Target, probable inactive acireductone dioxygenase 1 from Rhabditida: MQIWHMEPFPCGDRRLPHHVFPPKKITTTQLGQLAGVQYYKVDLDDTASMKKRLSAVKTEKNVTFTDMFTVSETMLEFDDKMEQFYEPQVQKEDVISLVVEGTCYYDVEPEDDSWIRVQVEKGDLIVIPKGLSHRFTTTPQNFVKIQRFFSRKVEGNQG

Starting design, a 64-residue minibinder: GLSFDDIARVLNFFNEEFGPDTRITLDEAIDIYERQREANEFASGRSPEEEARDLFILLLFYAD

The two are predicted to dock like this:
Amino acid sequence: MQIWHMEPFPCGDRRLPHHVFPPKKITTTQLGQLAGVQYYKVDLDDTASMKKRLSAVKTEKNVTFTDMFTVSETMLEFDDKMEQFYEPQVQKEDVISLVVEGTCYYDVEPEDDSWIRVQVEKGDLIVIPKGLSHRFTTTPQNFVKIQRFFSRKVEGNQG
Amino acid sequence: GLSFDDIARVLNFFNEEFGPDTRITLDEAIDIYERQREANEFASGRSPEEEARDLFILLLFYAD
Repeated sequence: MQIWHMEPFPCGDRRLPHHVFPPKKITTTQLGQLAGVQYYKVDLDDTASMKKRLSAVKTEKNVTFTDMFTVSETMLEFDDKMEQFYEPQVQKEDVISLVVEGTCYYDVEPEDDSWIRVQVEKGDLIVIPKGLSHRFTTTPQNFVKIQRFFSRKVEGNQG
Repeated sequence: GLSFDDIARVLNFFNEEFGPDTRITLDEAIDIYERQREANEFASGRSPEEEARDLFILLLFYAD
């Protein structure tokens, strides 16, 4: 997982890195201090270790269900969906995502108009706290598979 | 998509790795798979092998 401050007025493709210049990298500890975002490393190549980690997350975050969500170029209405995902949003529950394959960006806004970009890669589990403004995009490869974890079932509500 | 027989094979493979004490029934595995398809209703081009792998990972979460 790589983390950086975004440039204040990013131009061009949202899927480019957009770091400030010179680059200002952030540690996972600093991300927690700045934004309350938590990070866990999951070894996806060790199913016993993975099962143990998922069990711990289930208990710690009161997770009740999970799904696997794929973003790819073959998605129906791909351009509209990508635009929708990049709209800043706030959730009433923690956003808990494990990247199983590919790469994505989660951007978080702990201070108005001050974005931190989190590059989430295979085996990275990220927890975005409820109430934190965030948005989502892929890298230029336009592919990520994410296991999502929910503390309560969404009952036909808009995502 | 996966047939019921495909889902049964994934569940059997999971039970062989983690033993017979798993509490996931075939009906529950089918329900997990069907909810998974709803979550990805706009996705296309996913192979049965990909869907089977995804189901196996989901079973890791639901197995005690």

The site centred on the target strand from T64 to T70, flanked by a helix carrying M50, K51 and K58 and another strand carrying K145 and F149. The binder engaged it mainly through helices 2 and 3 and the loop between them. All structures and outcomes here were computed, and nothing was measured. Each mutant was made from the reference, meaning the best design so far.

The first mutant combined N40W, E50W and Y62T, and the modelled interface deteriorated sharply. Binder N40 and Y62 had hydrogen bonded to the backbone of the target's central strand, while E50 had formed a salt bridge with target K145. The mutant could not be placed reliably, so losing those interactions was only a plausible explanation.

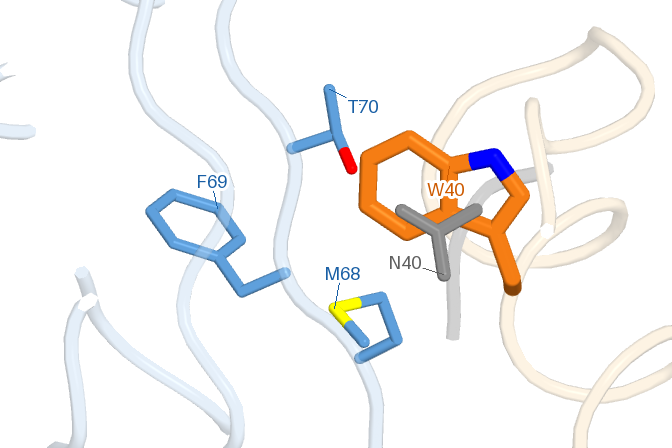
N40W beside target M68, F69 and T70, with the old side chain gray, the new one orange and target residues blue. Dashes in these pictures mark polar contacts in a single prediction; the text counts only contacts that most of the models share.

Q36M, in helix 2, left predicted binding about the same. Methionine still lay against target M68 but gave up glutamine's hydrogen bond to its backbone. Binder L58 picked up contacts with target M68 and Q147, which may have compensated. The mutation was not kept.

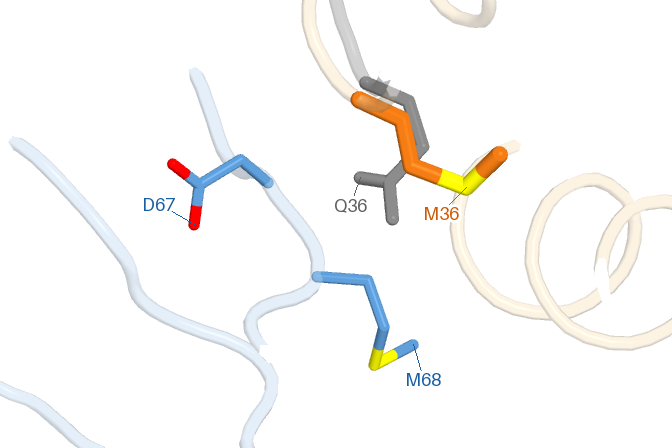
Q36M with target D67 and M68.

F18L, E50S and L58I together made little difference to the modelled interface and were dropped. Leucine preserved helix 1's contact with target K51, serine replaced the salt bridge to target K145 with a hydrogen bond, and isoleucine reached target M68 as well as T66 and D67. Each apparently did much of its predecessor's job.

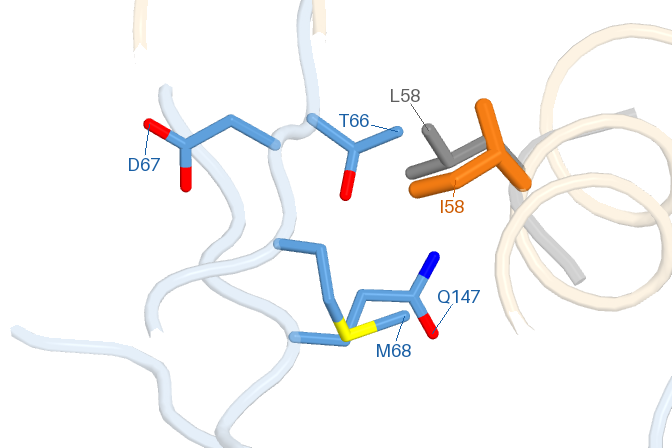
L58I with target T66, D67, M68 and Q147.

A39V, in helix 2, was predicted to stabilize the complex greatly and became the reference. Alanine had touched only target D67, whereas valine also reached F69, probably because its two extra methyl groups filled space along the strand. The neighbours shifted too: binder N40 met target F69 but lost its hydrogen bond to M68, and binder E41 replaced F42 in a backbone hydrogen bond with target L76.

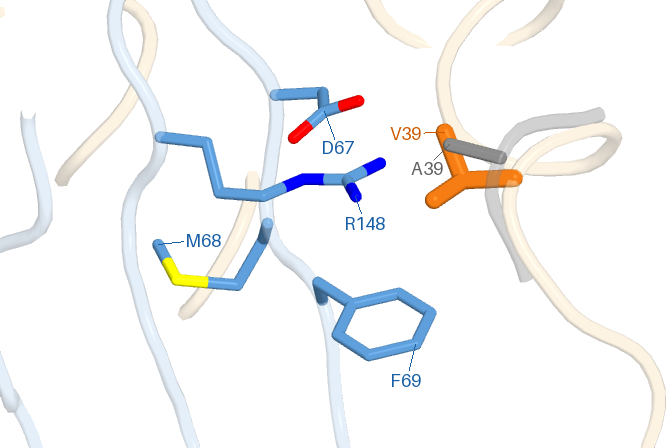
A39V with target D67, M68, F69 and R148.

Adding Q36N, F42H and R46E gave what was expected to be a stronger binder, and all three were carried forward. In the binder's loop, R46 had sat near the like charge of target K145; glutamate formed a salt bridge there and hydrogen bonded to target T70. Asparagine kept the backbone hydrogen bond to target M68, while histidine lost phenylalanine's packing against target T70, T74 and M75. Binder E41 also paired with target K81, although the contacts with target F69 disappeared. Charge reversal was an attractive explanation, but it was never tested alone.

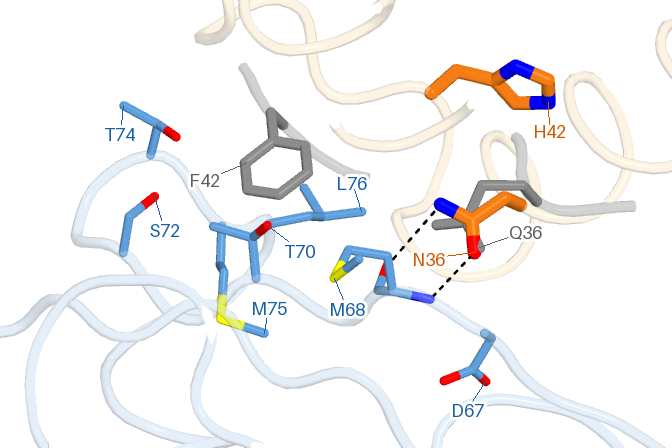
Q36N and F42H with target residues including M68, T70, T74 and M75.

With F56Y, I57F and D64N, the modelled interface deteriorated badly. Tyrosine stayed against target T47, and the binder's terminal residue remained peripheral. The new phenylalanine in helix 3 added contacts with target V100 and Q147, but binder E41 lost its salt bridge to target K81. The blame could not be assigned to one mutation.

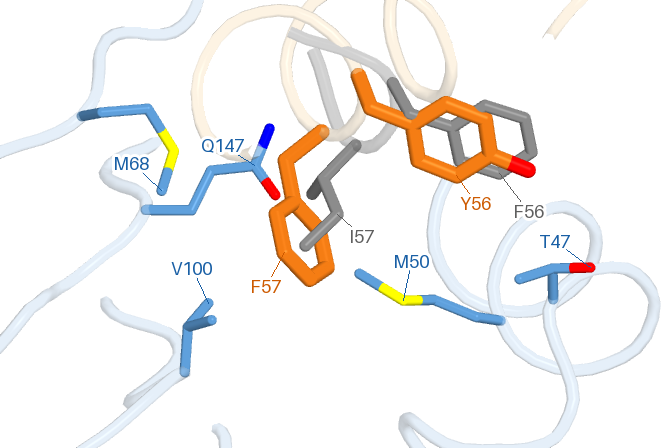
I57F and F56Y with target T47, M50, M68, V100 and Q147.

E41A, I57F and L58I were predicted to destabilize the complex severely. Alanine removed the charge that had paired with target K81, and phenylalanine again reached target V100. Binder I58 only grazed the strand where leucine had rested on target T66 and D67. Since L58I had been tolerated earlier, its fit may have depended on its neighbours.

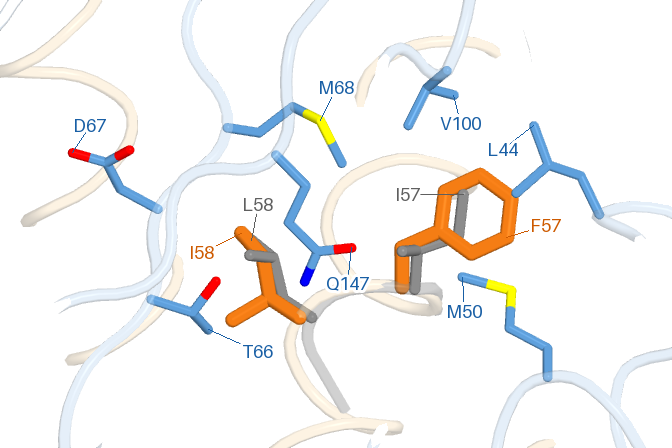
I57F and L58I with target residues including M50, T66, D67, M68 and V100.

The loop mutation S44P left predicted stability essentially unchanged and was not retained. Serine had no consistent partner and proline merely brushed target T74, so there was seemingly little to gain or lose.

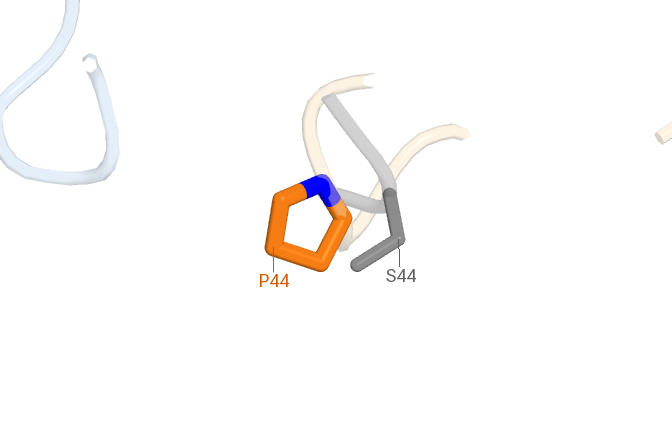
S44P, with no target residue near enough to draw.

The mutant carrying R35E, V39K and E41Q was expected to be a much weaker binder. Binder E35 gained a salt bridge with target K153, but lysine lost valine's contact with target D67, and glutamine did not hold target K81. Binder N40 also lost its hydrogen bond to target T70. Placing a lysine near an aspartate had not been enough to pair them.

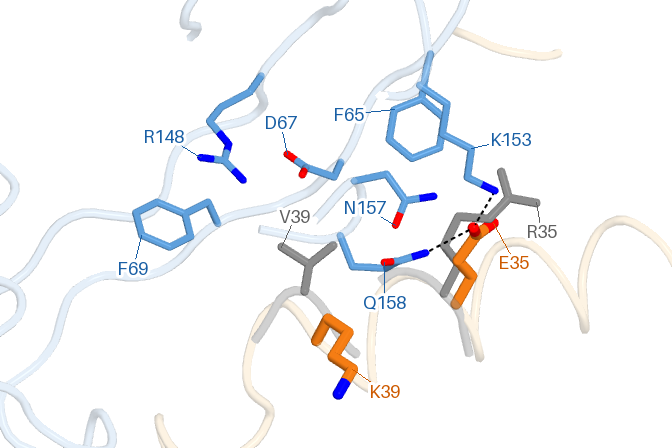
V39K and R35E with target residues including F65, D67, F69 and K153.

I57F on its own made the modelled interface deteriorate. The ring kept isoleucine's contacts with target M50 and M68 and added V100, while its backbone hydrogen bonded to target Q147. Those gains did not explain the result, though crowding was possible. The penalty suggested that I57F had contributed to the larger losses in both earlier combinations.

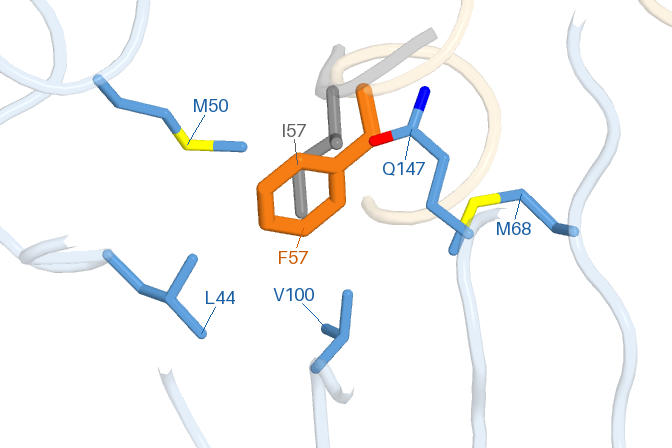
I57F with target L44, M50, M68, V100 and Q147.

E50A, in helix 3, had no appreciable effect on predicted binding, so the reference stood. By now this glutamate sat near the like charge of target E101, and alanine made no lasting contact. Any repulsion it relieved was probably minor.

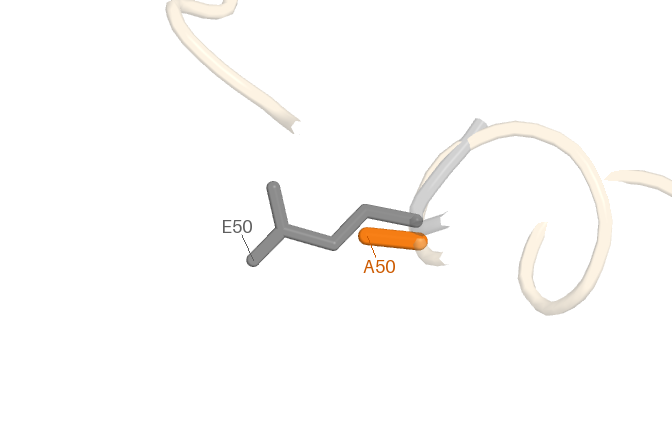
E50A, with no target residue within drawing range.

N40T, F56W and L60M were predicted to destabilize the complex markedly. Threonine touched target M68 but lacked asparagine's hydrogen bonds to the M68 and T70 backbone. Tryptophan only skimmed target T47, and methionine kept target M50 while losing leucine's contacts with K51 and L54. The salt bridge to target K81 also went, so the damage may have been spread across the site.

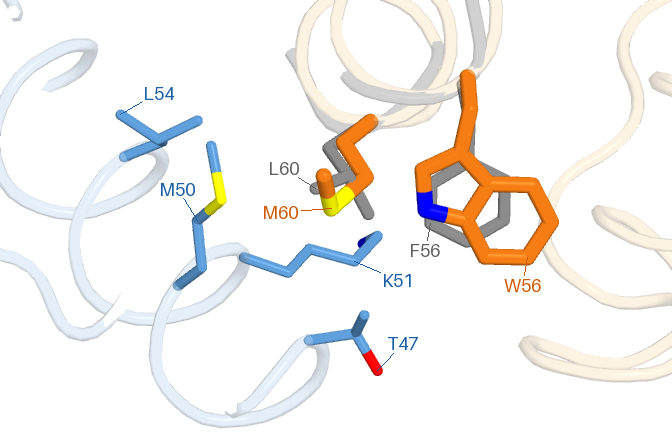
L60M and F56W with target T47, M50, K51 and L54.

R35I, F61Y and D64T yielded a design expected to bind far more weakly. Isoleucine gained packing with target F65, and threonine engaged target S55 and K58. Tyrosine hydrogen bonded to the backbone of target V63 and F65 but lost phenylalanine's packing on T64 and F65. Accommodating a hydroxyl may have cost more than the new bonds repaid, although the other mutations could also have been responsible.

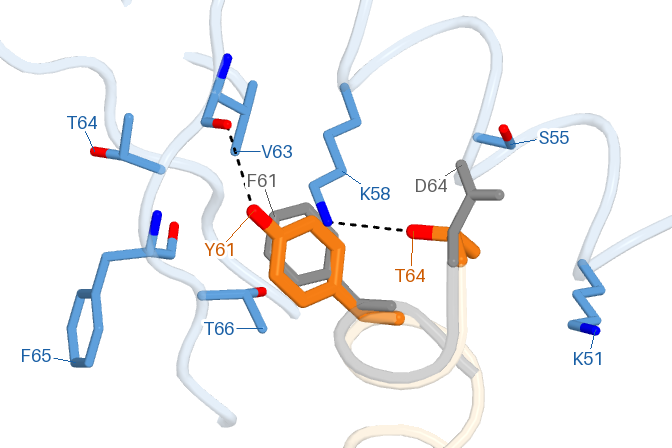
F61Y and D64T with target residues including S55, K58, V63, T64 and F65.

After N36Y, the modelled interface deteriorated. Tyrosine stayed against target M68 without the backbone hydrogen bond. Q36M had lost that bond harmlessly in the starting design, so the ring's bulk was perhaps the bigger problem. Consistent with a shifted fit, binder V39 regained target F69, while binder E41 and L60 lost target K81 and L54, respectively.

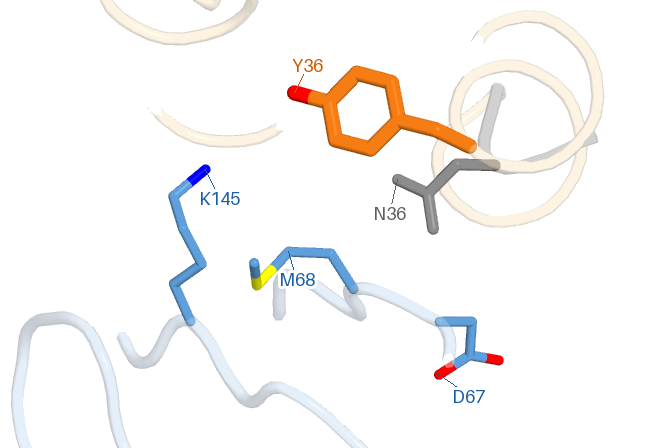
N36Y with target D67, M68 and K145.

R53E, F61W and D64I were predicted to destabilize the complex substantially. Glutamate lost arginine's salt bridge with target E101 and formed none with nearby K145. Tryptophan added target L54 and isoleucine settled against target S55, but binder F18 and F56 came away from target K51 and T47. The lost charge pair and displacement by the larger ring were both possible causes.

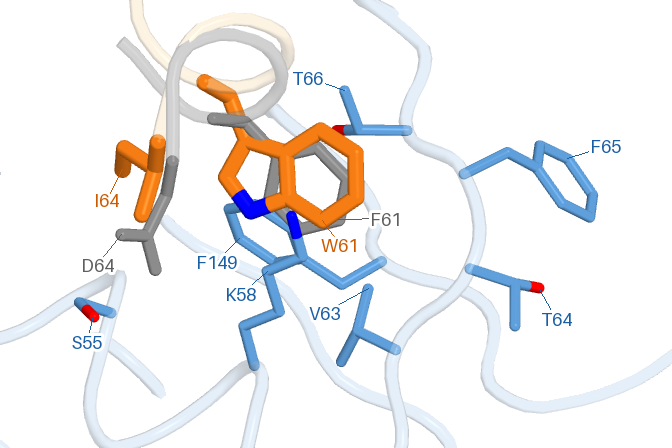
F61W and D64I with target residues including S55, K58, V63, F65 and F149.

N12D, in helix 1, left the modelled interface much as it was and was not adopted. Neither side chain made steady contact with the target, which probably explained why the added charge mattered so little.

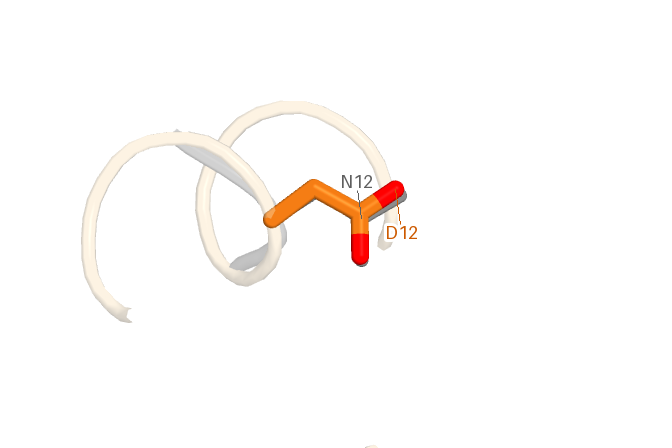
N12D, with no target residue close enough to show.

The best design carried Q36N, A39V, F42H and R46E, and had a confidently modelled interface. It was expected to be a much stronger binder than the start: GLSFDDIARVLNFFNEEFGPDTRITLDEAIDIYERNREVNEHASGESPEEEARDLFILLLFYAD

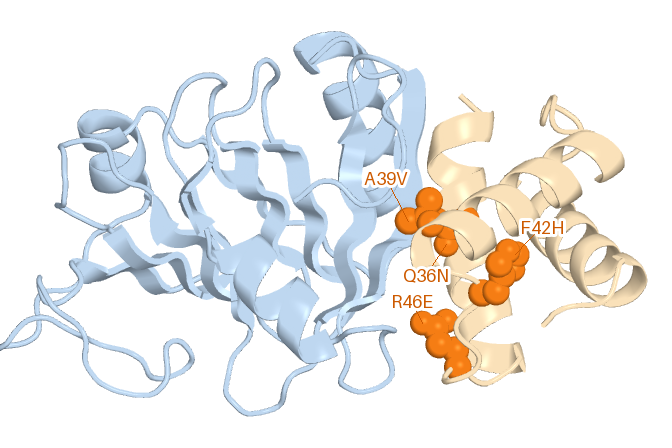
The final complex, with the target pale blue, the binder pale orange and side chains that differ from the start as orange spheres.

Overall, the predictions favored a binder that combined hydrogen bonds to the target's central strand with closely fitting hydrophobic residues. Binder N36, N40 and Y62 supplied the polar groups for the backbone of target T66, M68 and T70. Valine at binder position 39, against target D67, was the only gain traced to a single mutation. On helix 3, aliphatic I57, L58 and L60 covered the strand and the adjacent target helix, while F61 laid its ring between target K58, V63 and F149.

Around that core, the favored design matched charges: binder E46 and D54 with target K145, binder E41 with target K81, and binder R53 with target E101. Binder positions 12, 44 and 50 tolerated the single mutations tried. The predictions argued against the aromatic replacements I57F and N36Y, even though both brought new contacts. With less certainty, because the mutations came in groups, they also disfavored lysine at 39, replacing N40 or F61, and removing the charge pairs made by E41 and R53.